Scientist: The target is a non-specific serine/threonine protein kinase from Iris pallida, possibly just one domain of it: MVFEFKCNGSLESWLYPKGNELLGLKTLNLVERINIAIDVAAALEYLHHHGQTPIIHCDLKPSNILLDDDMTALVSDLGLTRFINKPTTSSTSTFGIKGTIGYIPPECGMTNKVSTHGDVYSYGILLMELFTGKRPTDGAFKEGLTLRSFVKDGFSKGVMNVMDECLLENGVHDIDHTQKINHAITFECVSLVLKIGLLCTNDLPTERMEIKRARNELNEIKNIFFKK

The starting design is a minibinder of 83 residues: LSISIRLMAFLYDNRKEFYEKLEEAAGDDGNLDNISDEVLEEVAEYFLEKFKEEEGDEDASIEEMINIIRGGIPFLVKIKRRQ

Modelled complex:
């Protein structure tokens, strides 16, 4: 069962389906999104803390997250990874820093050095993308508005305005007419995950939440969903 | 759960009546893009009273309901247009 097993494709294809995929057959419910977030956090935790020298992914984004037949998330594209304190490629100029627009941490413009805090930033962007359904490069983000500020500002107006609307229509609980309680739990869980995303994306790298802490808090949020 | 979360869920669960009430208070058509503060307060008072009757406890304020409704209109209008 090793080489004939087919992935369910990338997280990107599930978040932004095209053509026939718009028939609603490729959507992710709340629990699936929380589980994916947990799997990605676990992968980063392993890379960062596995050995004496942290491994930095450097390009965390939805297209680099693959979903297996069980919908377990696997972090891919490890060819861009870097070891802390190891010389980068011969390019030590600004071109020596790689990543993807929207996920690159703000400190990358000031130094070529990588750190685990950079991956945590990209993870926080990924969390916000996963639960809002909006790319960090979404065309609506103009004139100083970013995915992060959209989420941060949206808490005063209510999480309903920032969350992916698919999370209200495909919930596991909308069948039995207990919808009022289930929607409140959905709103609570989404609010808590987006707060983790904000805490992972502080402009100051050392103020960002640690990935182990993020994974633990996501598991607690998952328990809220199943507890009630 | 916070009172804000409970109000959001209440508004969402009662969204059909919300559209009807908003259209009544706003006038004629389905133009929900320009809601006056007066209409917003009228609708908020109605739904706050309904919330208190159905959920009990008095922690919710009119200011909280107004905030939830004002923030939720863009989302709820988008949902209505898809129907």
């Amino acid at each position: 069962m090793v080489f004939e097993f087919k992935c369910n494709g990338s997280l990107e294809s599930w978040l932004y389906p095209k053509g026939n995929e718009l028939l609603g057959l490729k959507t992710l419910n709340l629990v699936e999104r929380i589980n994916i977030a947990i799997d990605v956090a676990a992968a980063l935790e392993y890379l960062h803390h596995h050995g004496q020298t942290p491994i930095i992914h450097c390009d965390l984004k939805p297209s680099n997250i693959l979903l297996d037949d069980d919908m377990t998330a696997l972090v891919s594209d490890l060819g861009l990874t870097r070891f802390i304190n190891k010389p980068t490629t011969s390019s030590t100029s600004t071109f020596g820093i790689k990543g993807t627009i929207g996920y690159i941490p703000p400190e990358c413009g000031m130094t070529n050095k990588v750190s685990t805090h950079g991956d945590v930033y990209s993870y926080g962007i990924l969390l916000m993308e996963l639960f809002t359904g909006k790319r960090p490069t979404d065309g609506a983000f103009k004139e100083g508005l970013t995915l992060r500020s959209f989420v941060k500002d949206g808490f005063s107006k209510g999480v309903m305005n920032v969350m992916d609307e698919c999370l209200l229509e495909n919930g596991v609980h909308d069948i039995d007419h207990t919808q009022k309680i289930n929607h409140a739990i959905t709103f609570e869980c989404v609010s808590l995950v987006l707060k983790i995303g904000l805490l992972c994306t502080n402009d100051l790298p050392t103020e960002r939440m640690e990935i182990k802490r993020a994974r633990n808090e996501l598991n607690e949020i998952k328990n809220i969903f199943f507890k009630k | 759960l916070s009172i804000s979360i409970r109000l959001m869920a209440f508004l969402y669960d009662n969204r059909k009546e919300f559209y009807e009430k908003l259209e009544e208070a706003a006038g004629d058509d389905g133009n929900l893009d320009n809601i006056s503060d007066e209409v917003l307060e009228e609708v908020a008072e109605y739904f706050l009273e309904k919330f208190k009757e159905e959920e009990g406890d008095e922690d919710a304020s009119i200011e909280e309901m107004i905030n939830i409704i004002r923030g939720g209109i863009p989302f709820l209008v988008k949902i209505k247009r898809r129907q």

Where do they meet?

Colleague: The structures and binding effects here are all computer predictions, not measurements. The site is mostly helical, covering target residues 157 to 169 and 180 to 191 or so. Any residue numbered 83 or lower in what follows is the binder's.

Leu1, at the binder's tip, rests against the target's Ala184 and Glu188. On helix 1, Ile5, Met8, Ala9 and Tyr12 cover a largely nonpolar patch that includes Val159, Met160, Leu168, Ala184 and Phe187, while Asp13 hydrogen bonds to His183. On helix 3, Phe75 and Leu76 meet Met160, the Gly71 backbone hydrogen bonds to Asn161, and Arg82 forms a salt bridge with Glu165. Helix 2 adds a salt bridge from Glu55 to Lys180.

Scientist: What happens on changing leucine 1 to methionine?

Colleague: Predicted affinity increases. Met1 keeps the contacts with Ala184 and Glu188 and also reaches Ile185, probably because its unbranched, flexible chain extends farther along the target helix. Nearby, Ile5 trades Phe187 for Glu188. This variant becomes the best design so far.

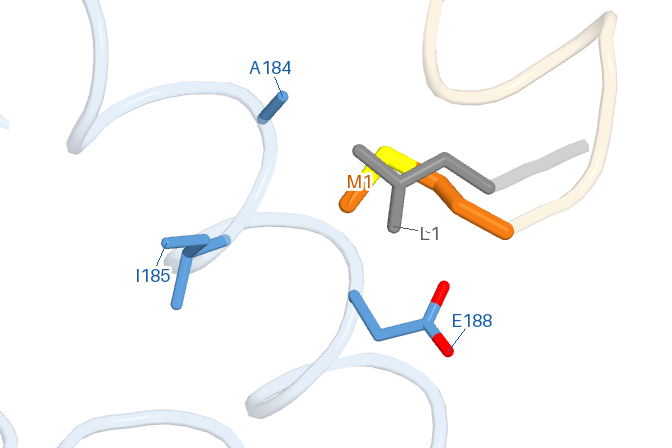
Leucine 1 to methionine beside Ala184, Ile185 and Glu188, with the old side chain in gray, the new one in orange and target residues in blue. In every panel, a dashed line is a polar contact in that particular model; the text follows the consensus of the predictions, so the two can differ.

Scientist: What about methionine 1 to phenylalanine, tyrosine 12 to methionine and arginine 82 to glutamate?

Colleague: That variant scores far below the best design so far, and the prediction cannot place it reliably. It removes the ring that lay against Leu168, His183 and Phe187, and puts a negative charge where Arg82 paired with Glu165. Either could hurt, as could the rigid ring at position 1.

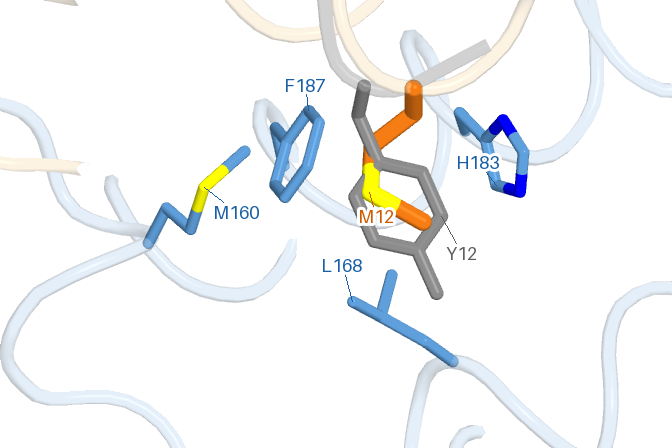
Tyrosine 12 to methionine, with the target's Met160, Leu168, His183 and Phe187.

Scientist: And methionine 1 to glutamine alone?

Colleague: Predicted binding is much weaker. Gln1 holds on to Ala184 but loses Ile185 and Glu188. Glutamine is about as long as methionine, so length seems insufficient: this spot appears to need a nonpolar end as well.

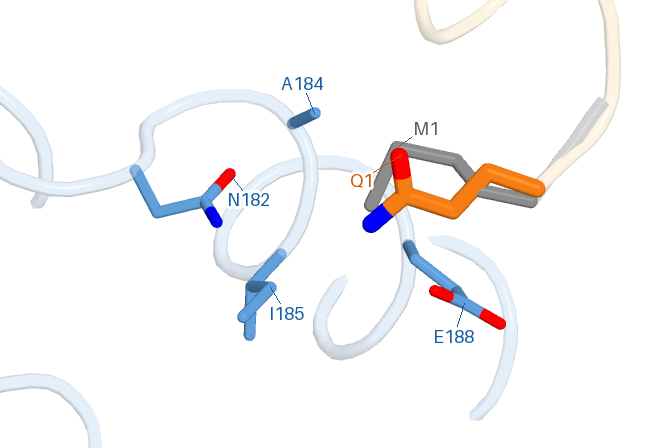
Methionine 1 to glutamine, near the target's Asn182, Ala184, Ile185 and Glu188.

Scientist: Does changing glycine 56 to asparagine matter?

Colleague: Predicted affinity is essentially unchanged. Neither residue in this binder loop makes lasting contact with the target, and Gly56 stays.

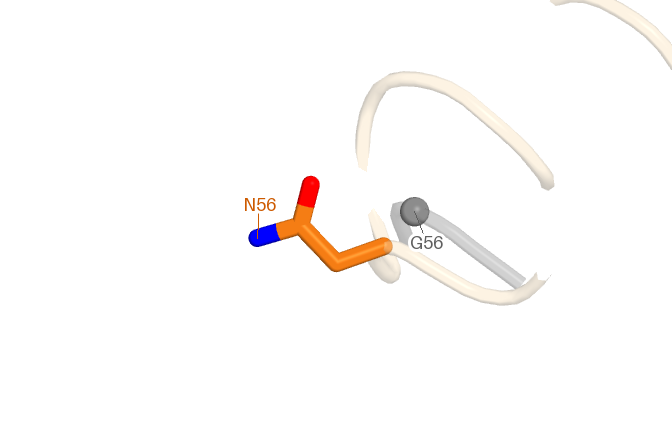
Glycine 56 to asparagine, with no target residue close enough to draw.

Scientist: Suppose we change methionine 1 to histidine, tyrosine 12 to leucine and arginine 82 to tyrosine.

Colleague: Predicted affinity decreases sharply, and no dependable binding arrangement emerges. The variant gives up the nonpolar chain by Ile185, the ring by Phe187 and the positive charge by Glu165 all at once, so their separate costs are unknown.

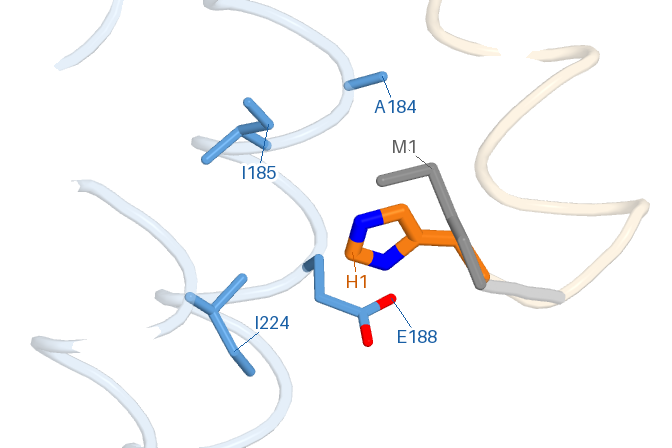
Methionine 1 to histidine, laid onto the earlier design's pose, with the target's Ala184, Ile185, Glu188 and Ile224.

Scientist: How about methionine 8 to leucine, tyrosine 12 to phenylalanine and phenylalanine 75 to isoleucine?

Colleague: It scores below the best design so far. Phe12 keeps the tyrosine's contacts and adds Met160, but Leu8 loses Val159, and Ile75 loses Asn161 and Leu168. New contacts from Leu76 and Lys78 apparently don't compensate. The branched replacements may lack reach, though no edit is isolated.

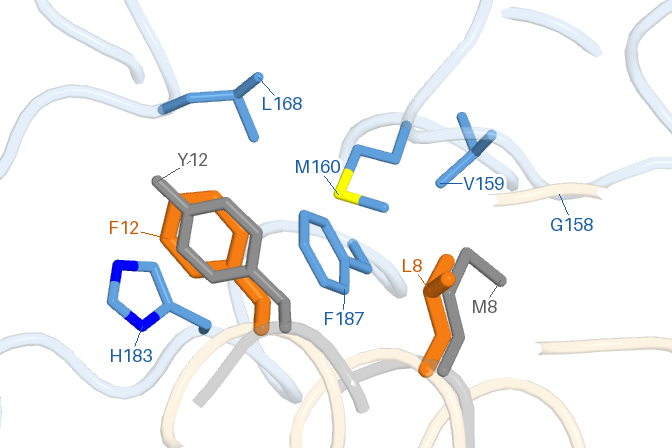
Methionine 8 to leucine and tyrosine 12 to phenylalanine, with the target's Gly158, Val159, Met160, Leu168, His183 and Phe187.

Scientist: What does changing leucine 11 to phenylalanine do?

Colleague: Predicted binding stays about level. This helix 1 position goes from grazing Met160 to resting against it, and Ile5 regains Phe187, but Phe75 loses Asn161 and Glu165. The gains and losses may cancel, and Leu11 is kept.

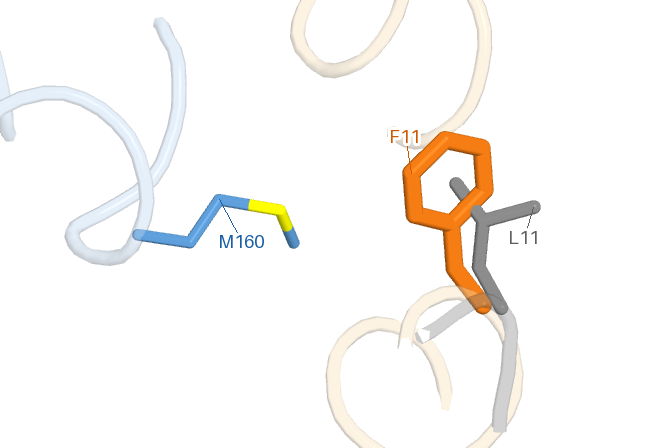
Leucine 11 to phenylalanine, beside the target's Met160.

Scientist: Take methionine 8 to glutamine, alanine 44 to glycine and phenylalanine 75 to methionine.

Colleague: Predicted binding is stronger. Gln8 still lies against Gly158, Val159 and Phe187, and now hydrogen bonds to the backbone of Val159 and Met160. An amide can satisfy exposed backbone groups in a way methionine cannot, which may explain the gain, although the edits come together. Met75 keeps Met160, Glu165 and Leu168, while position 44 on helix 2 stays off the interface.

Tyr12 and Asn67 also gain hydrogen bonds to the backbone of the target's Leu168 and Ser156, respectively, while Gly71 loses its bond to Asn161. All three edits carry forward.

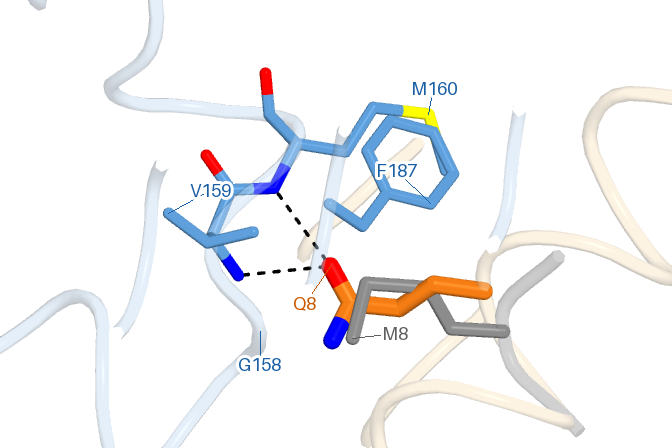
Methionine 8 to glutamine, with the target's Gly158, Val159, Met160 and Phe187.

Scientist: What comes of isoleucine 5 to valine, isoleucine 68 to tryptophan and glycine 71 to threonine?

Colleague: Predicted affinity falls a long way. The shorter Val5 loses Ala184. On helix 3, Trp68 and Thr71 now press against Ser156, Lys157 and Gly158, a stretch their predecessors only skimmed, while Asn67, Pro74 and Leu76 lose contacts. Perhaps the added bulk displaces that helix.

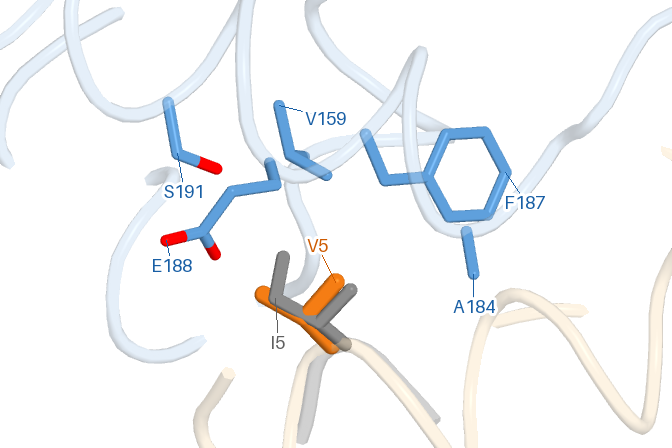
Isoleucine 5 to valine, with the target's Val159, Ala184, Phe187, Glu188 and Ser191.

Scientist: And isoleucine 5 to leucine, methionine 75 to isoleucine and leucine 76 to asparagine?

Colleague: The variant scores far below the best design so far. The binder shifts, Leu5 misses Ala184, and positions 75 and 76 both let go of the target. Lys78 also loses its salt bridge to Glu165. A shorter, branched residue beside a polar one probably makes a poor cover for Met160.

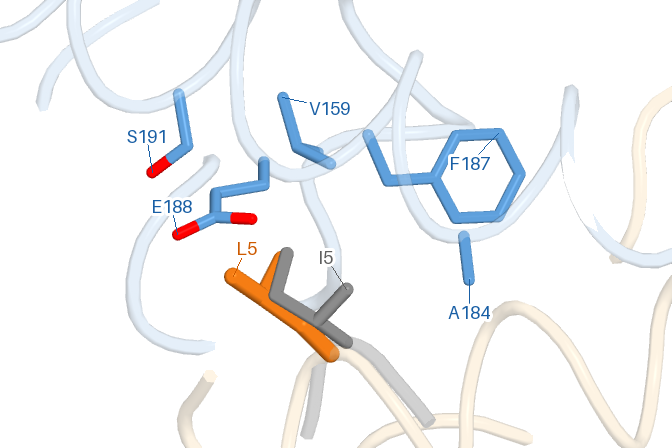
Isoleucine 5 to leucine, with the target's Val159, Ala184, Phe187, Glu188 and Ser191.

Scientist: What if we change alanine 9 to isoleucine, leucine 11 to tryptophan and methionine 75 to serine?

Colleague: Predicted binding is far weaker, and the binder's placement becomes uncertain. Ala9 sat close against His183, Ala184 and Phe187, where isoleucine may not fit. Serine removes the long chain that reached Met160, Glu165 and Leu168, and tryptophan adds bulk at the interface's edge. Any of these could contribute.

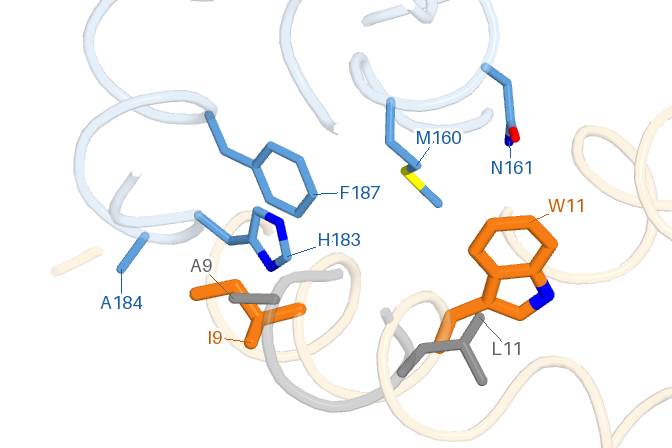
Alanine 9 to isoleucine and leucine 11 to tryptophan, with the target's Met160, Asn161, His183, Ala184 and Phe187.

Scientist: How do isoleucine 5 to methionine, aspartate 13 to serine and arginine 82 to methionine fare?

Colleague: There is a large decrease in predicted affinity. Met5 loses Ala184, Ser13 cannot keep the hydrogen bond to His183, and Met82 gives up the salt bridges to Glu165 and Glu169. Losing polar anchors on both helices is a plausible cause.

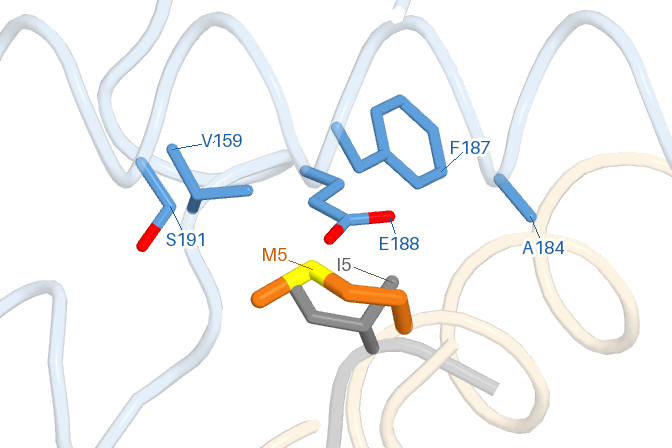
Isoleucine 5 to methionine, with the target's Val159, Ala184, Phe187, Glu188 and Ser191.

Scientist: What about glycine 72 to valine?

Colleague: It scores about even with the best design so far and isn't adopted. Val72, on helix 3, settles against Met160, which the glycine only brushed. Losing the contacts of Asn67 with Ser156 and Pro74 with Asn161 may offset that.

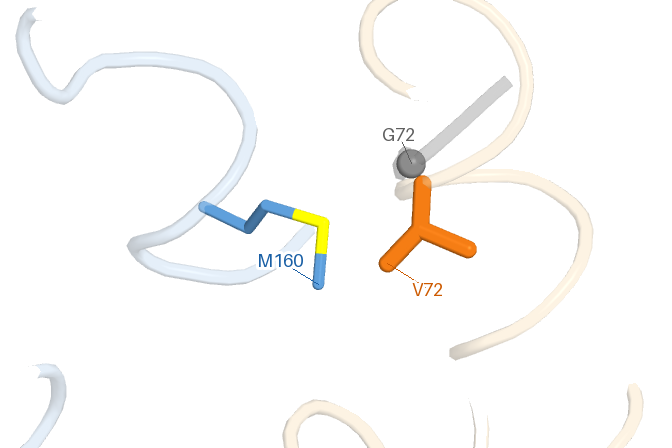
Glycine 72 to valine, beside the target's Met160.

Scientist: And glycine 72 to valine together with methionine 75 to tyrosine and lysine 80 to methionine?

Colleague: Predicted affinity increases. Val72 again meets Met160, and Tyr75 lies across Met160, Asn161 and Glu165, giving up Leu168. Gly71 recovers its bond to Asn161, though the hydrogen bonds from Gln8 to Met160, Tyr12 to Leu168 and Asn67 to Ser156 disappear.

Valine alone makes no clear difference and position 80 stays off the target, so the tyrosine is a likely contributor, perhaps jointly with valine. A ring with a polar tip suits such a mixed surface. This is now the best design so far.

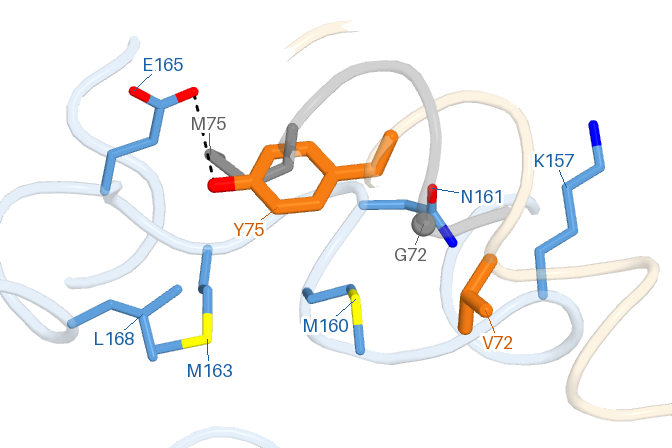
Methionine 75 to tyrosine and glycine 72 to valine, with the target's Lys157, Met160, Asn161, Met163, Glu165 and Leu168.

Scientist: Is there any effect from lysine 52 to arginine?

Colleague: Predicted binding hardly moves. The edit preserves the charge at a helix 2 position that doesn't engage the target, and Lys52 remains.

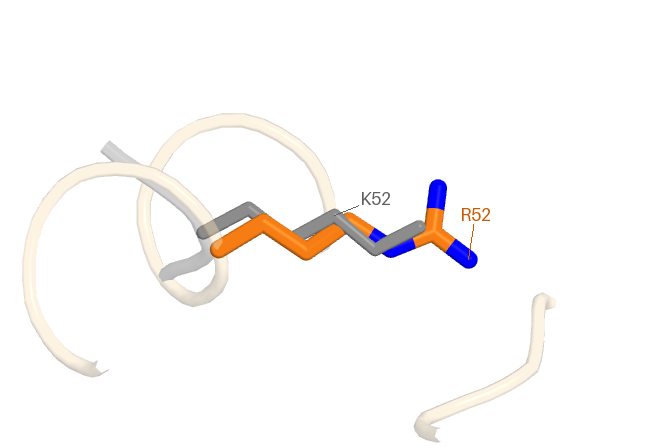
Lysine 52 to arginine, with no target residue near enough to show.

Scientist: And from isoleucine 68 to valine?

Colleague: The variant scores much the same. Neither side chain holds a contact with the target, so trimming it seems to cost nothing. Ile68 stays.

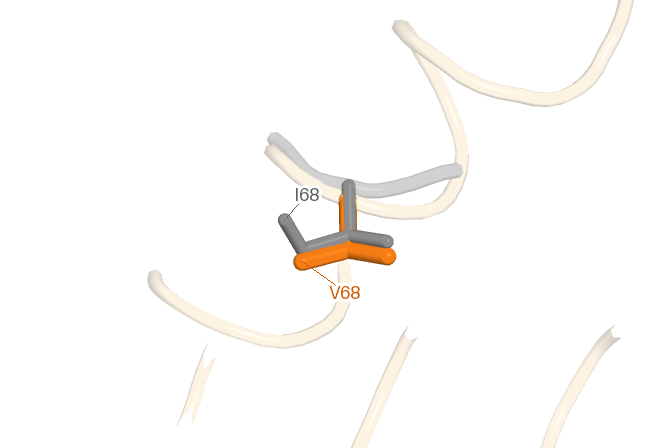
Isoleucine 68 to valine, with no target residue within drawing range.

Scientist: What happens with methionine 1 to leucine, glutamine 8 to serine and glutamate 55 to histidine?

Colleague: Predicted binding is much weaker. Leu1 loses Ile185, reversing the earlier gain. Ser8 keeps Phe187 but loses Gly158 and the hydrogen bond to the Val159 backbone, so a polar group probably needs glutamine's reach here. Position 55 has no lasting target contact in either design.

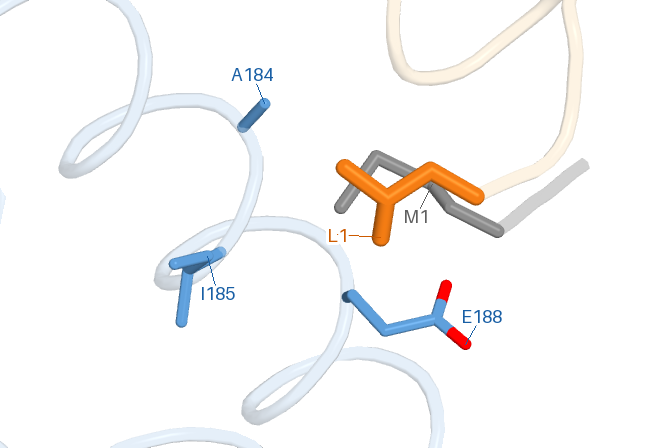
Methionine 1 to leucine, with the target's Ala184, Ile185 and Glu188.

Scientist: How about isoleucine 5 to valine, aspartate 13 to asparagine and leucine 76 to glycine?

Colleague: Predicted affinity decreases steeply, and no trustworthy complex is found. The edits shorten the side chain by Phe187 and Glu188, remove the charge by His183, and strip away a side chain covering Met160. Glycine may also loosen helix 3. Their shares can't be separated.

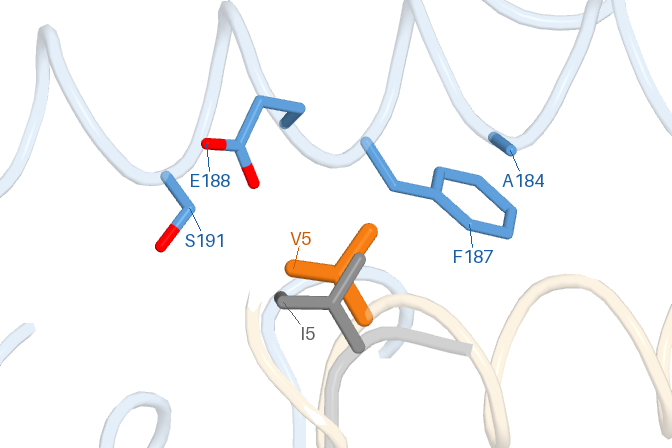
Isoleucine 5 to valine, with the target's Ala184, Phe187, Glu188 and Ser191.

Scientist: Which design comes out best overall?

Colleague: The one carrying Met1, Gln8, Gly44, Val72, Tyr75 and Met80. It scores far above the start, and its interface is predicted with confidence. Its sequence is: MSISIRLQAFLYDNRKEFYEKLEEAAGDDGNLDNISDEVLEEVGEYFLEKFKEEEGDEDASIEEMINIIRGVIPYLVKIMRRQ

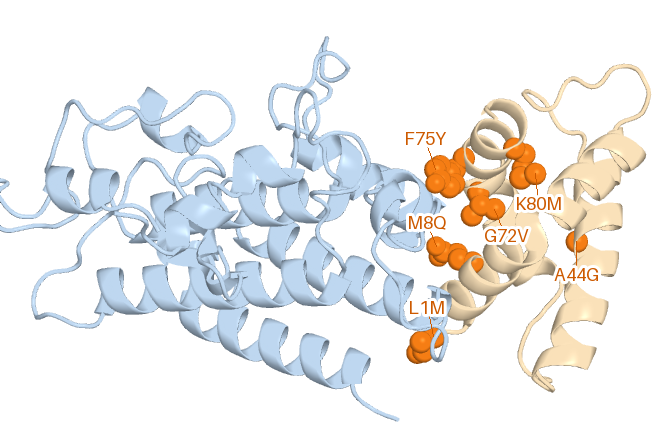
The whole final complex, with the target in pale blue, the binder in pale orange and side chains that differ from the start as orange spheres.

Scientist: So what does this target want from a binder?

Colleague: The predictions favor nonpolar cover over Met160 and Phe187, bordered by polar anchors. The clearest preference is a long, flexible, nonpolar residue at binder position 1, reaching the target's Ile185. On helix 1, they favor Ile5, a small Ala9 and an aromatic ring at 12 around Phe187, with Gln8 reaching the Val159 backbone and Asp13 bonding to His183. On helix 3, they favor Val72, a large residue such as Tyr75, and Leu76 around Met160, with Arg82 facing Glu165.

They argue against glutamine at position 1. Since the other losses come from combined edits, they warn more tentatively against short or branched residues at 8 and 75, bulk at 9, 68 and 71, polar residues or glycine at 76, and losing the charges at 13 and 82. Single edits away from the interface leave predicted binding about where it was.